# Antibody Fv variants against transcription elongation factor 1 homolog

The target is eukaryotic transcription elongation factor 1 homolog: MGKRKSKRKAPTKAKAVMPLDTQFNCPFCNHERVCEVKMDREKNVGYISCRVCSEDFQTNINYLSEPIDVYSDWVDACEQANNA

The starting Fv, with its heavy chain (HC) and light chain (LC) each numbered sequentially: VH: QVQLVQSGAEVKKPGSSVKVSCKASGGLFDDDIIGWVRQAPGQGLEWVGSVVLSSGVANYARKFQGRVTITADKSSNIAYMELTSLRFEDTAVYYCARILKEYDEEIGFTFPHGMDVWGQGTTVTVSS VL: QSALTQPPSASGSPGQSVTISCTGTYNDMRNDNYLSWYQQHAGKVPKLMIFEVSKRLSGVPDRFSGSKSGNTASLTVSGLQAEDEADYYCSSRDLTRGIYVFGGGTKLTVL

Predicted complex (target, then binder):
Amino acid sequence: MGKRKSKRKAPTKAKAVMPLDTQFNCPFCNHERVCEVKMDREKNVGYISCRVCSEDFQTNINYLSEPIDVYSDWVDACEQANNA
Amino acid sequence: QVQLVQSGAEVKKPGSSVKVSCKASGGLFDDDIIGWVRQAPGQGLEWVGSVVLSSGVANYARKFQGRVTITADKSSNIAYMELTSLRFEDTAVYYCARILKEYDEEIGFTFPHGMDVWGQGTTVTVSS
Amino acid sequence: QSALTQPPSASGSPGQSVTISCTGTYNDMRNDNYLSWYQQHAGKVPKLMIFEVSKRLSGVPDRFSGSKSGNTASLTVSGLQAEDEADYYCSSRDLTRGIYVFGGGTKLTVL
Repeated sequence: MGKRKSKRKAPTKAKAVMPLDTQFNCPFCNHERVCEVKMDREKNVGYISCRVCSEDFQTNINYLSEPIDVYSDWVDACEQANNA
Repeated sequence: QVQLVQSGAEVKKPGSSVKVSCKASGGLFDDDIIGWVRQAPGQGLEWVGSVVLSSGVANYARKFQGRVTITADKSSNIAYMELTSLRFEDTAVYYCARILKEYDEEIGFTFPHGMDVWGQGTTVTVSS
Repeated sequence: QSALTQPPSASGSPGQSVTISCTGTYNDMRNDNYLSWYQQHAGKVPKLMIFEVSKRLSGVPDRFSGSKSGNTASLTVSGLQAEDEADYYCSSRDLTRGIYVFGGGTKLTVL
């Protein structure tokens, strides 16, 4: 039995006209909107994981970083590895 | 308690194929990952690839790309590794293993780690 | 060859401590979640001992400890016992290729 737990989150009041895209396409399995980002701003690390293929990545972030920056770092790293 | 039981030893000729099975007893979670690792005689451990049970999505080490197919039958809890165009250097013990996963409550993600449950190994011998 | 570099052998007398090093590239070593150590006695299957750099799997004696500094991980076996004689492999994961990588293994001999 795994330790997976679902945490209930309180509804967030919407303040933006358009919601930010927080789900991204997986660079490994190519499924759409299956990767989720978590930003740990205390440790300055961003995490991203695919719910379909379980591939993941982490990268250093700063106070200006957004979820898209974590995703972009992952895609860039995968592209660089493939061109090596 | 999860146990992984593999199919029996195989003796194969060069150019042929082998398909090794790995059956999980005690059940697996839908998102569990089964990895495949081989060990040639007197050599170290080498990653072959993996499959996510729920999606059937596989990932292969570049060395094996084009020659290996890793699949899973979630309903029977069996994973398979098929290696084609066998060569003498493919002689090895082939292990399946479950990836350890733990939930991190601070971050809110389940993180994979190393391989905590191993099958007994399947010896594949390639000889003429 | 192996992606991670380990010494091919190490030795110590009973009661002493032995440290086994494991060095890789930044890309191979950057993700602590995957940094693991396996013990393999002759003729046996590998056994996970340490995961996430320093966490012992349940049932592993506390004389086994792990650490990492930069791109080098270390496994220390203190209070060395005869039963510790085995091959030891470090492992991590290259997340840009989605593969696990292993060290070449270290044969630990108890003198």

All structures and mutation effects described here come from computation, not from experiment.

## HC K101R/E106R and LC L95W

Predicted affinity is higher with HC K101R/E106R and LC L95W than for the starting design. In CDR-H3, HC E106 forms a salt bridge with target K43. Arginine trades it for bridges to target D40 and E42, a pairing that may outweigh the like charge of K43 nearby. HC K101 only grazes target S54, whereas HC R101 makes a backbone-to-backbone hydrogen bond with target K7.

In CDR-L3, the larger LC W95 keeps leucine's contact with target F57 and also reaches helix residues A77 and C78. The pose shifts, bringing HC F29 against target R8. This variant cannot apportion credit among its mutations, and all three carry forward in the best design so far.

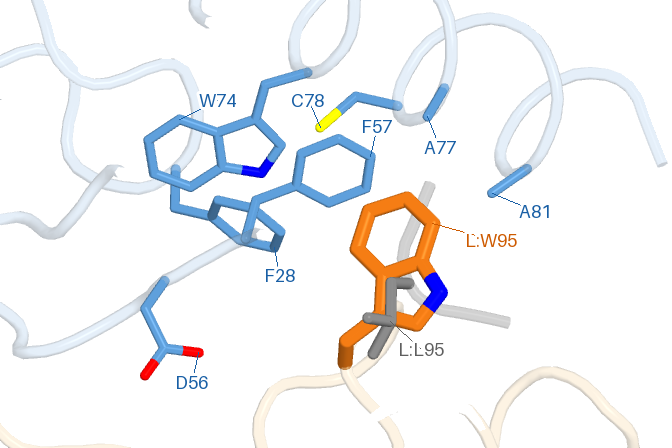
LC L95W, with the old side chain in gray, the new one in orange, and target residues including F57, A77 and C78 in blue. These views use one predicted model apiece and draw its polar contacts as dashes; some don't hold up in repeat predictions, and the text doesn't count them.

## HC S55L

HC S55L is predicted to be strongly deleterious. This CDR-H2 serine rests against the target's V52 loop and hydrogen-bonds to its backbone. With leucine, the complex cannot be modelled reliably. The likely explanation is that a small polar side chain suits this spot, while leucine adds bulk and has no hydroxyl to offer. Serine stays.

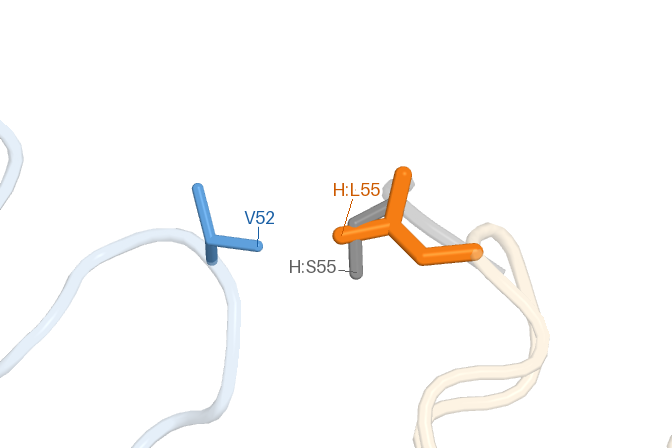
HC S55L beside target V52.

## HC D31K

With HC D31K, predicted affinity falls. The CDR-H1 aspartate has no consistent target contact, and lysine merely brushes target R51. The pose shifts, so that HC I107 gains contact with target K38 while HC F29 loses R8. Reversing the charge near basic target residues may be unfavorable, and the mutation is dropped.

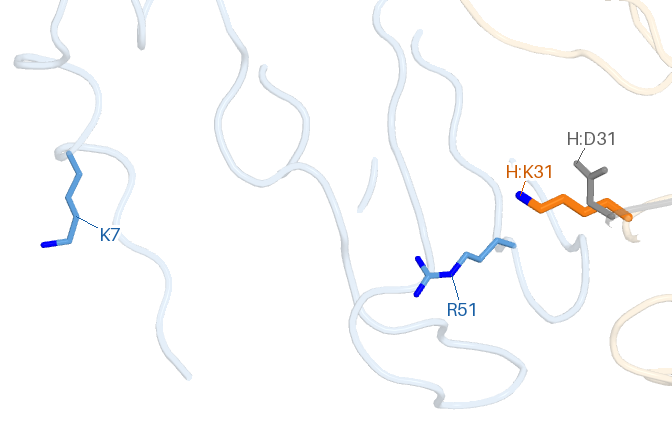
HC D31K with target K7 and R51.

## HC F29R/F109L and LC K55E

Combining HC F29R/F109L with LC K55E is predicted to be severely damaging. Beforehand, HC F29 lies against target R8, and HC F109 covers target strand residues K38, Y47, I48 and S49. LC K55, in CDR-L2, sits near the like-charged target R4.

The variant yields no dependable pose. Shrinking the well-packed phenylalanine or placing arginine beside arginine could outweigh any benefit from the LC charge reversal, but the effects cannot be separated. None is kept.

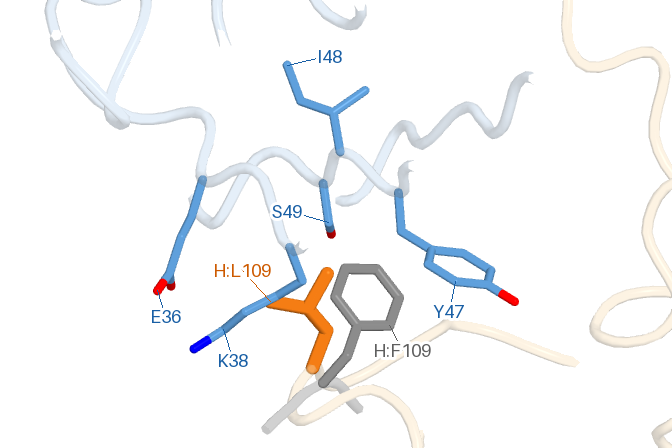
HC F109L with target E36, K38, Y47, I48 and S49.

## HC G108Y

The modelled interaction gets weaker with HC G108Y. Glycine at this CDR-H3 position just skims target K38, and tyrosine manages only glancing contact with K38 and A14. Meanwhile, HC R106 stops packing against target E42. The ring seems to disturb its neighbors without finding a useful surface, so it is not retained.

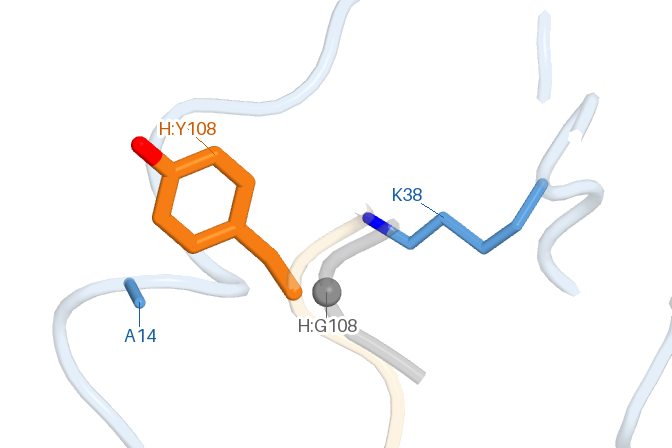
HC G108Y near target A14 and K38.

## HC V57I/Y103L/G108P

Predicted affinity is far lower for HC V57I/Y103L/G108P. In the best design so far, HC V57 contacts target C53, and HC G108 lies at the edge of target K38. HC Y103 packs against target A10 and pairs backbones with K5.

No credible arrangement emerges for the variant, which is set aside. Proline may restrict the CDR-H3 backbone, and leucine may fail to replace the tyrosine's packing, but this variant isolates neither.

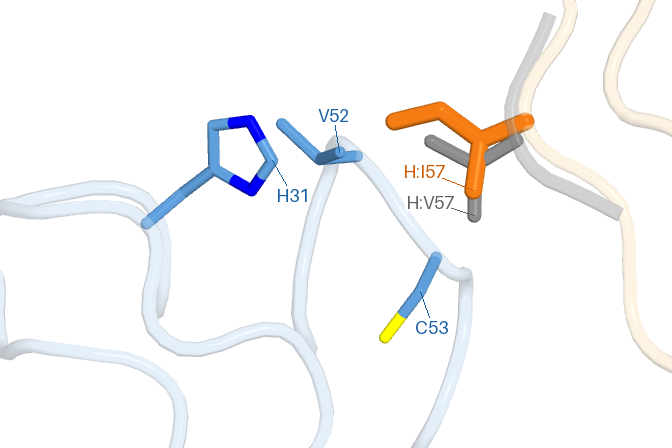
HC V57I near target H31, V52 and C53, with the variant superimposed on the earlier design's pose.

## HC D31G

HC D31G lowers predicted affinity. Neither aspartate nor glycine holds a steady target contact, yet the pose shifts and HC F29 again leaves target R8. Since both lysine and glycine do this, the aspartate may help indirectly, by shaping CDR-H1 or attracting the target's basic N-terminal segment. It stays in place.

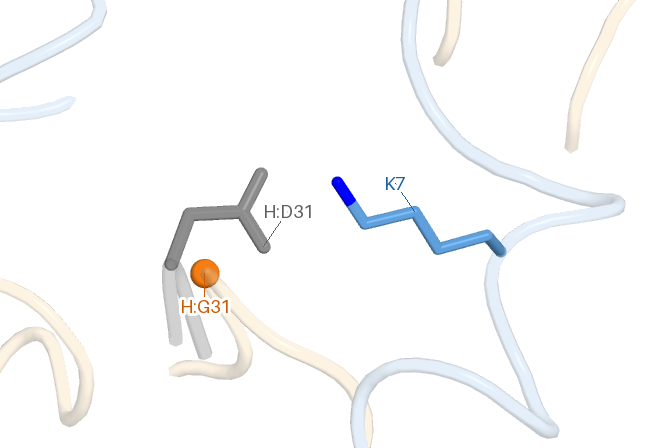
HC D31G near target K7.

## HC D31N/D32Y/V52R

HC D31N/D32Y/V52R is predicted to be highly deleterious. The two aspartates have no persistent target partners at this stage, while HC V52 in CDR-H2 sits against target C53. The variant cannot be placed on the target with confidence. A long, charged arginine may fit poorly where valine packs, and removing two negative charges may also matter. All three mutations are discarded.

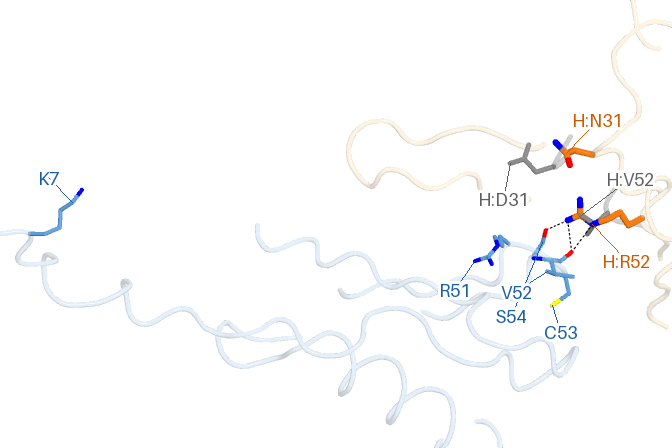
HC V52R and D31N with target K7, R51, V52, C53 and S54.

## LC R30F

Predicted affinity drops with LC R30F. The CDR-L1 arginine lies along target F57 and hydrogen-bonds to the Q58 backbone. Phenylalanine cannot donate that bond, and its ring finds no lasting contact either. The pose also shifts, separating HC F29 from target R8. Arginine is retained.

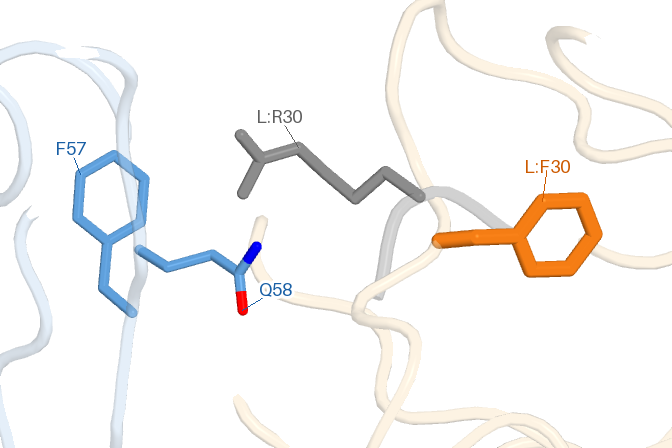
LC R30F with target F57 and Q58.

## HC G108D

HC G108D is predicted to be beneficial. Where glycine hardly reaches target K38, aspartate packs against it and forms a salt bridge. Set beside the tyrosine result, this suggests that the position rewards a short side chain of complementary charge more than added bulk. The mutation joins the best design so far.

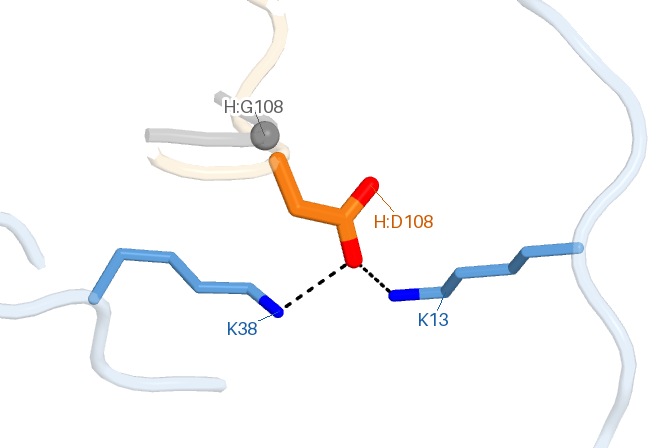
HC G108D with target K13 and K38.

## HC E102Y

The modelled interaction becomes much weaker with HC E102Y. This CDR-H3 glutamate is loosely associated with target R4, K5 and S6. In a shifted pose, tyrosine packs against target M1, G2 and K3 and hydrogen-bonds to the G2 backbone.

These added contacts do not explain the decline. Possibly the acid's attraction to this basic stretch is worth more than packing against a chain end that is likely flexible. Glutamate stays.

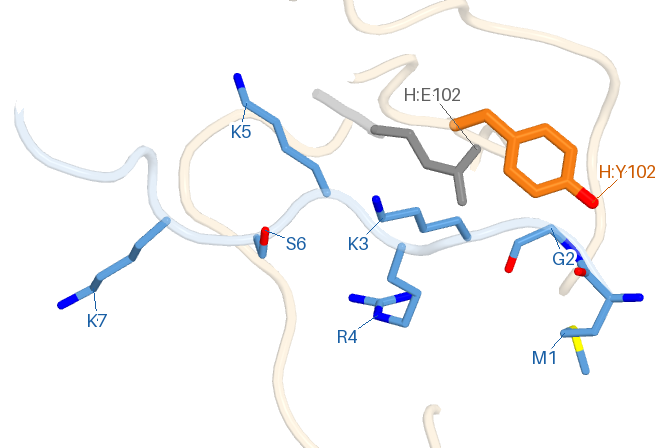
HC E102Y with target residues M1 through K7.

## LC G98I

With LC G98I, predicted affinity rises sharply. The CDR-L3 glycine makes only marginal contact with target E55. Isoleucine packs against strand residues S54 and E55 and forms a backbone hydrogen bond with E55.

The pose adjusts, bringing HC I33 onto target S54, HC F109 onto I48 and HC P112 onto D56. LC R30 gives up target F57 and Q58, and LC Y34 loses its packing on D56. The branched side chain probably fills unused space and seats both chains better along this strand. This variant becomes the best design so far.

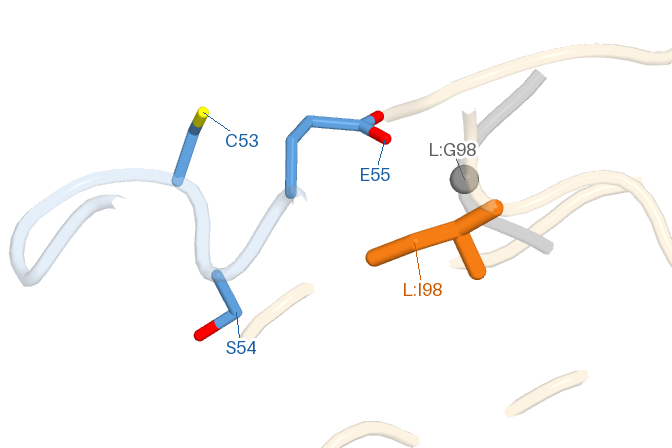
LC G98I with target C53, S54 and E55.

## LC W95L

Restoring the original leucine with LC W95L is predicted to be very damaging. Tryptophan spans target F57 and helix residue A77, whereas leucine reaches only F57. The pose shifts and some earlier LC contacts return, but hydrogen bonds are lost from HC N59 to target E55, LC R93 to D56 and LC T96 to W74.

This reversal isolates the tryptophan's value in the current design, probably as a wedge between strand and helix. It is kept.

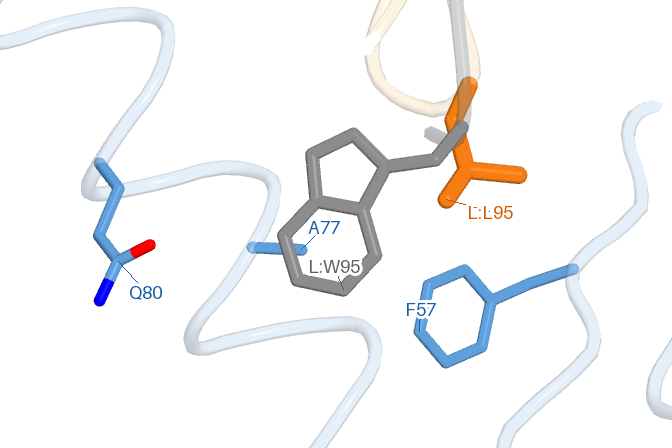
LC W95L with target F57, A77 and Q80.

## HC V57I

On its own, HC V57I is predicted to be neutral. Valine touches target C53, and isoleucine extends to C29 and V52 as well, with no evident gain. That tolerance points toward HC Y103L or G108P as the trouble in the earlier combination, although the background has since changed. Valine remains.

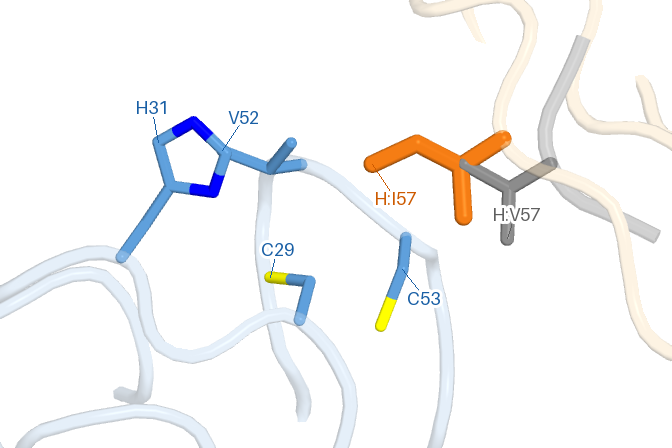
HC V57I with target C29, H31, V52 and C53.

## HC V57Q/R98W and LC I98R

Predicted affinity falls steeply with HC V57Q/R98W and LC I98R. Before mutation, HC V57 packs against target C53, HC R98 lies near the like-charged target K7, and LC I98 engages target S54 and E55. The variant has no trustworthy pose and is not adopted. Making two hydrophobic contact residues polar could be responsible, as could a bulky tryptophan at the base of CDR-H3.

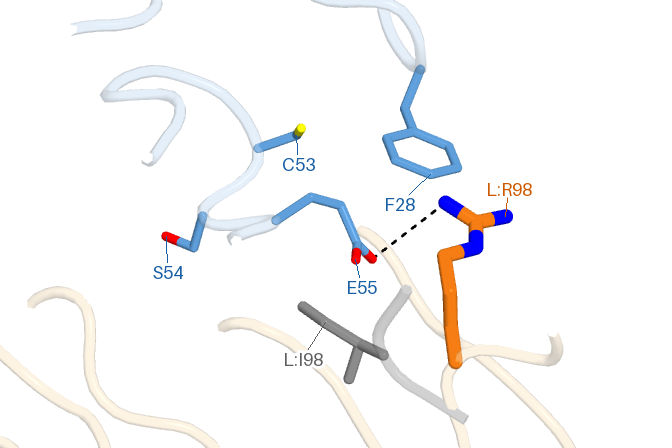
LC I98R with target F28, C53, S54 and E55.

## The final design and what the predictions favor

The best design overall carries HC K101R/E106R/G108D and LC L95W/G98I. Its interface is confidently modelled, and its predicted affinity is far higher than that of the starting Fv.

Final sequence: VH: QVQLVQSGAEVKKPGSSVKVSCKASGGLFDDDIIGWVRQAPGQGLEWVGSVVLSSGVANYARKFQGRVTITADKSSNIAYMELTSLRFEDTAVYYCARILREYDERIDFTFPHGMDVWGQGTTVTVSS VL: QSALTQPPSASGSPGQSVTISCTGTYNDMRNDNYLSWYQQHAGKVPKLMIFEVSKRLSGVPDRFSGSKSGNTASLTVSGLQAEDEADYYCSSRDWTRIIYVFGGGTKLTVL

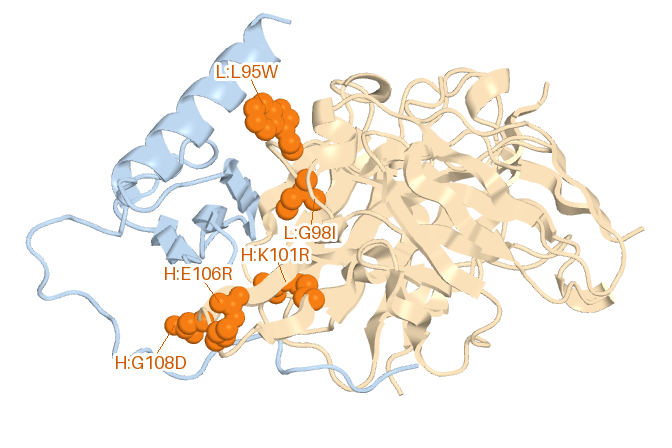
The final complex, with the target in pale blue, the binder in pale orange, and side chains that differ from the start as orange spheres.

The predictions most clearly favor substantial hydrophobic side chains in CDR-L3: tryptophan at LC 95 across target F57 and A77, and isoleucine at LC 98 against target S54 and E55. Polar partners line the same strand, with HC N59 meeting target E55, and LC Y34 and R93 meeting D56.

In CDR-H3, the models favor aspartate at HC 108 opposite target K38. Arginine at HC 106 complements target D40 and E42, and HC F109 covers the Y47 strand, though neither position is tested alone. At the target's V52–C53 loop, the preference is for a small hydrogen-bonding residue at HC 55, with valine or isoleucine at HC 57.

The predictions argue against leucine at HC 55 or LC 95, tyrosine at HC 108, and phenylalanine at LC 30. They also discourage removing the acids at HC 31 and 102, near the target's basic N-terminal segment, even when the replacement makes more contacts.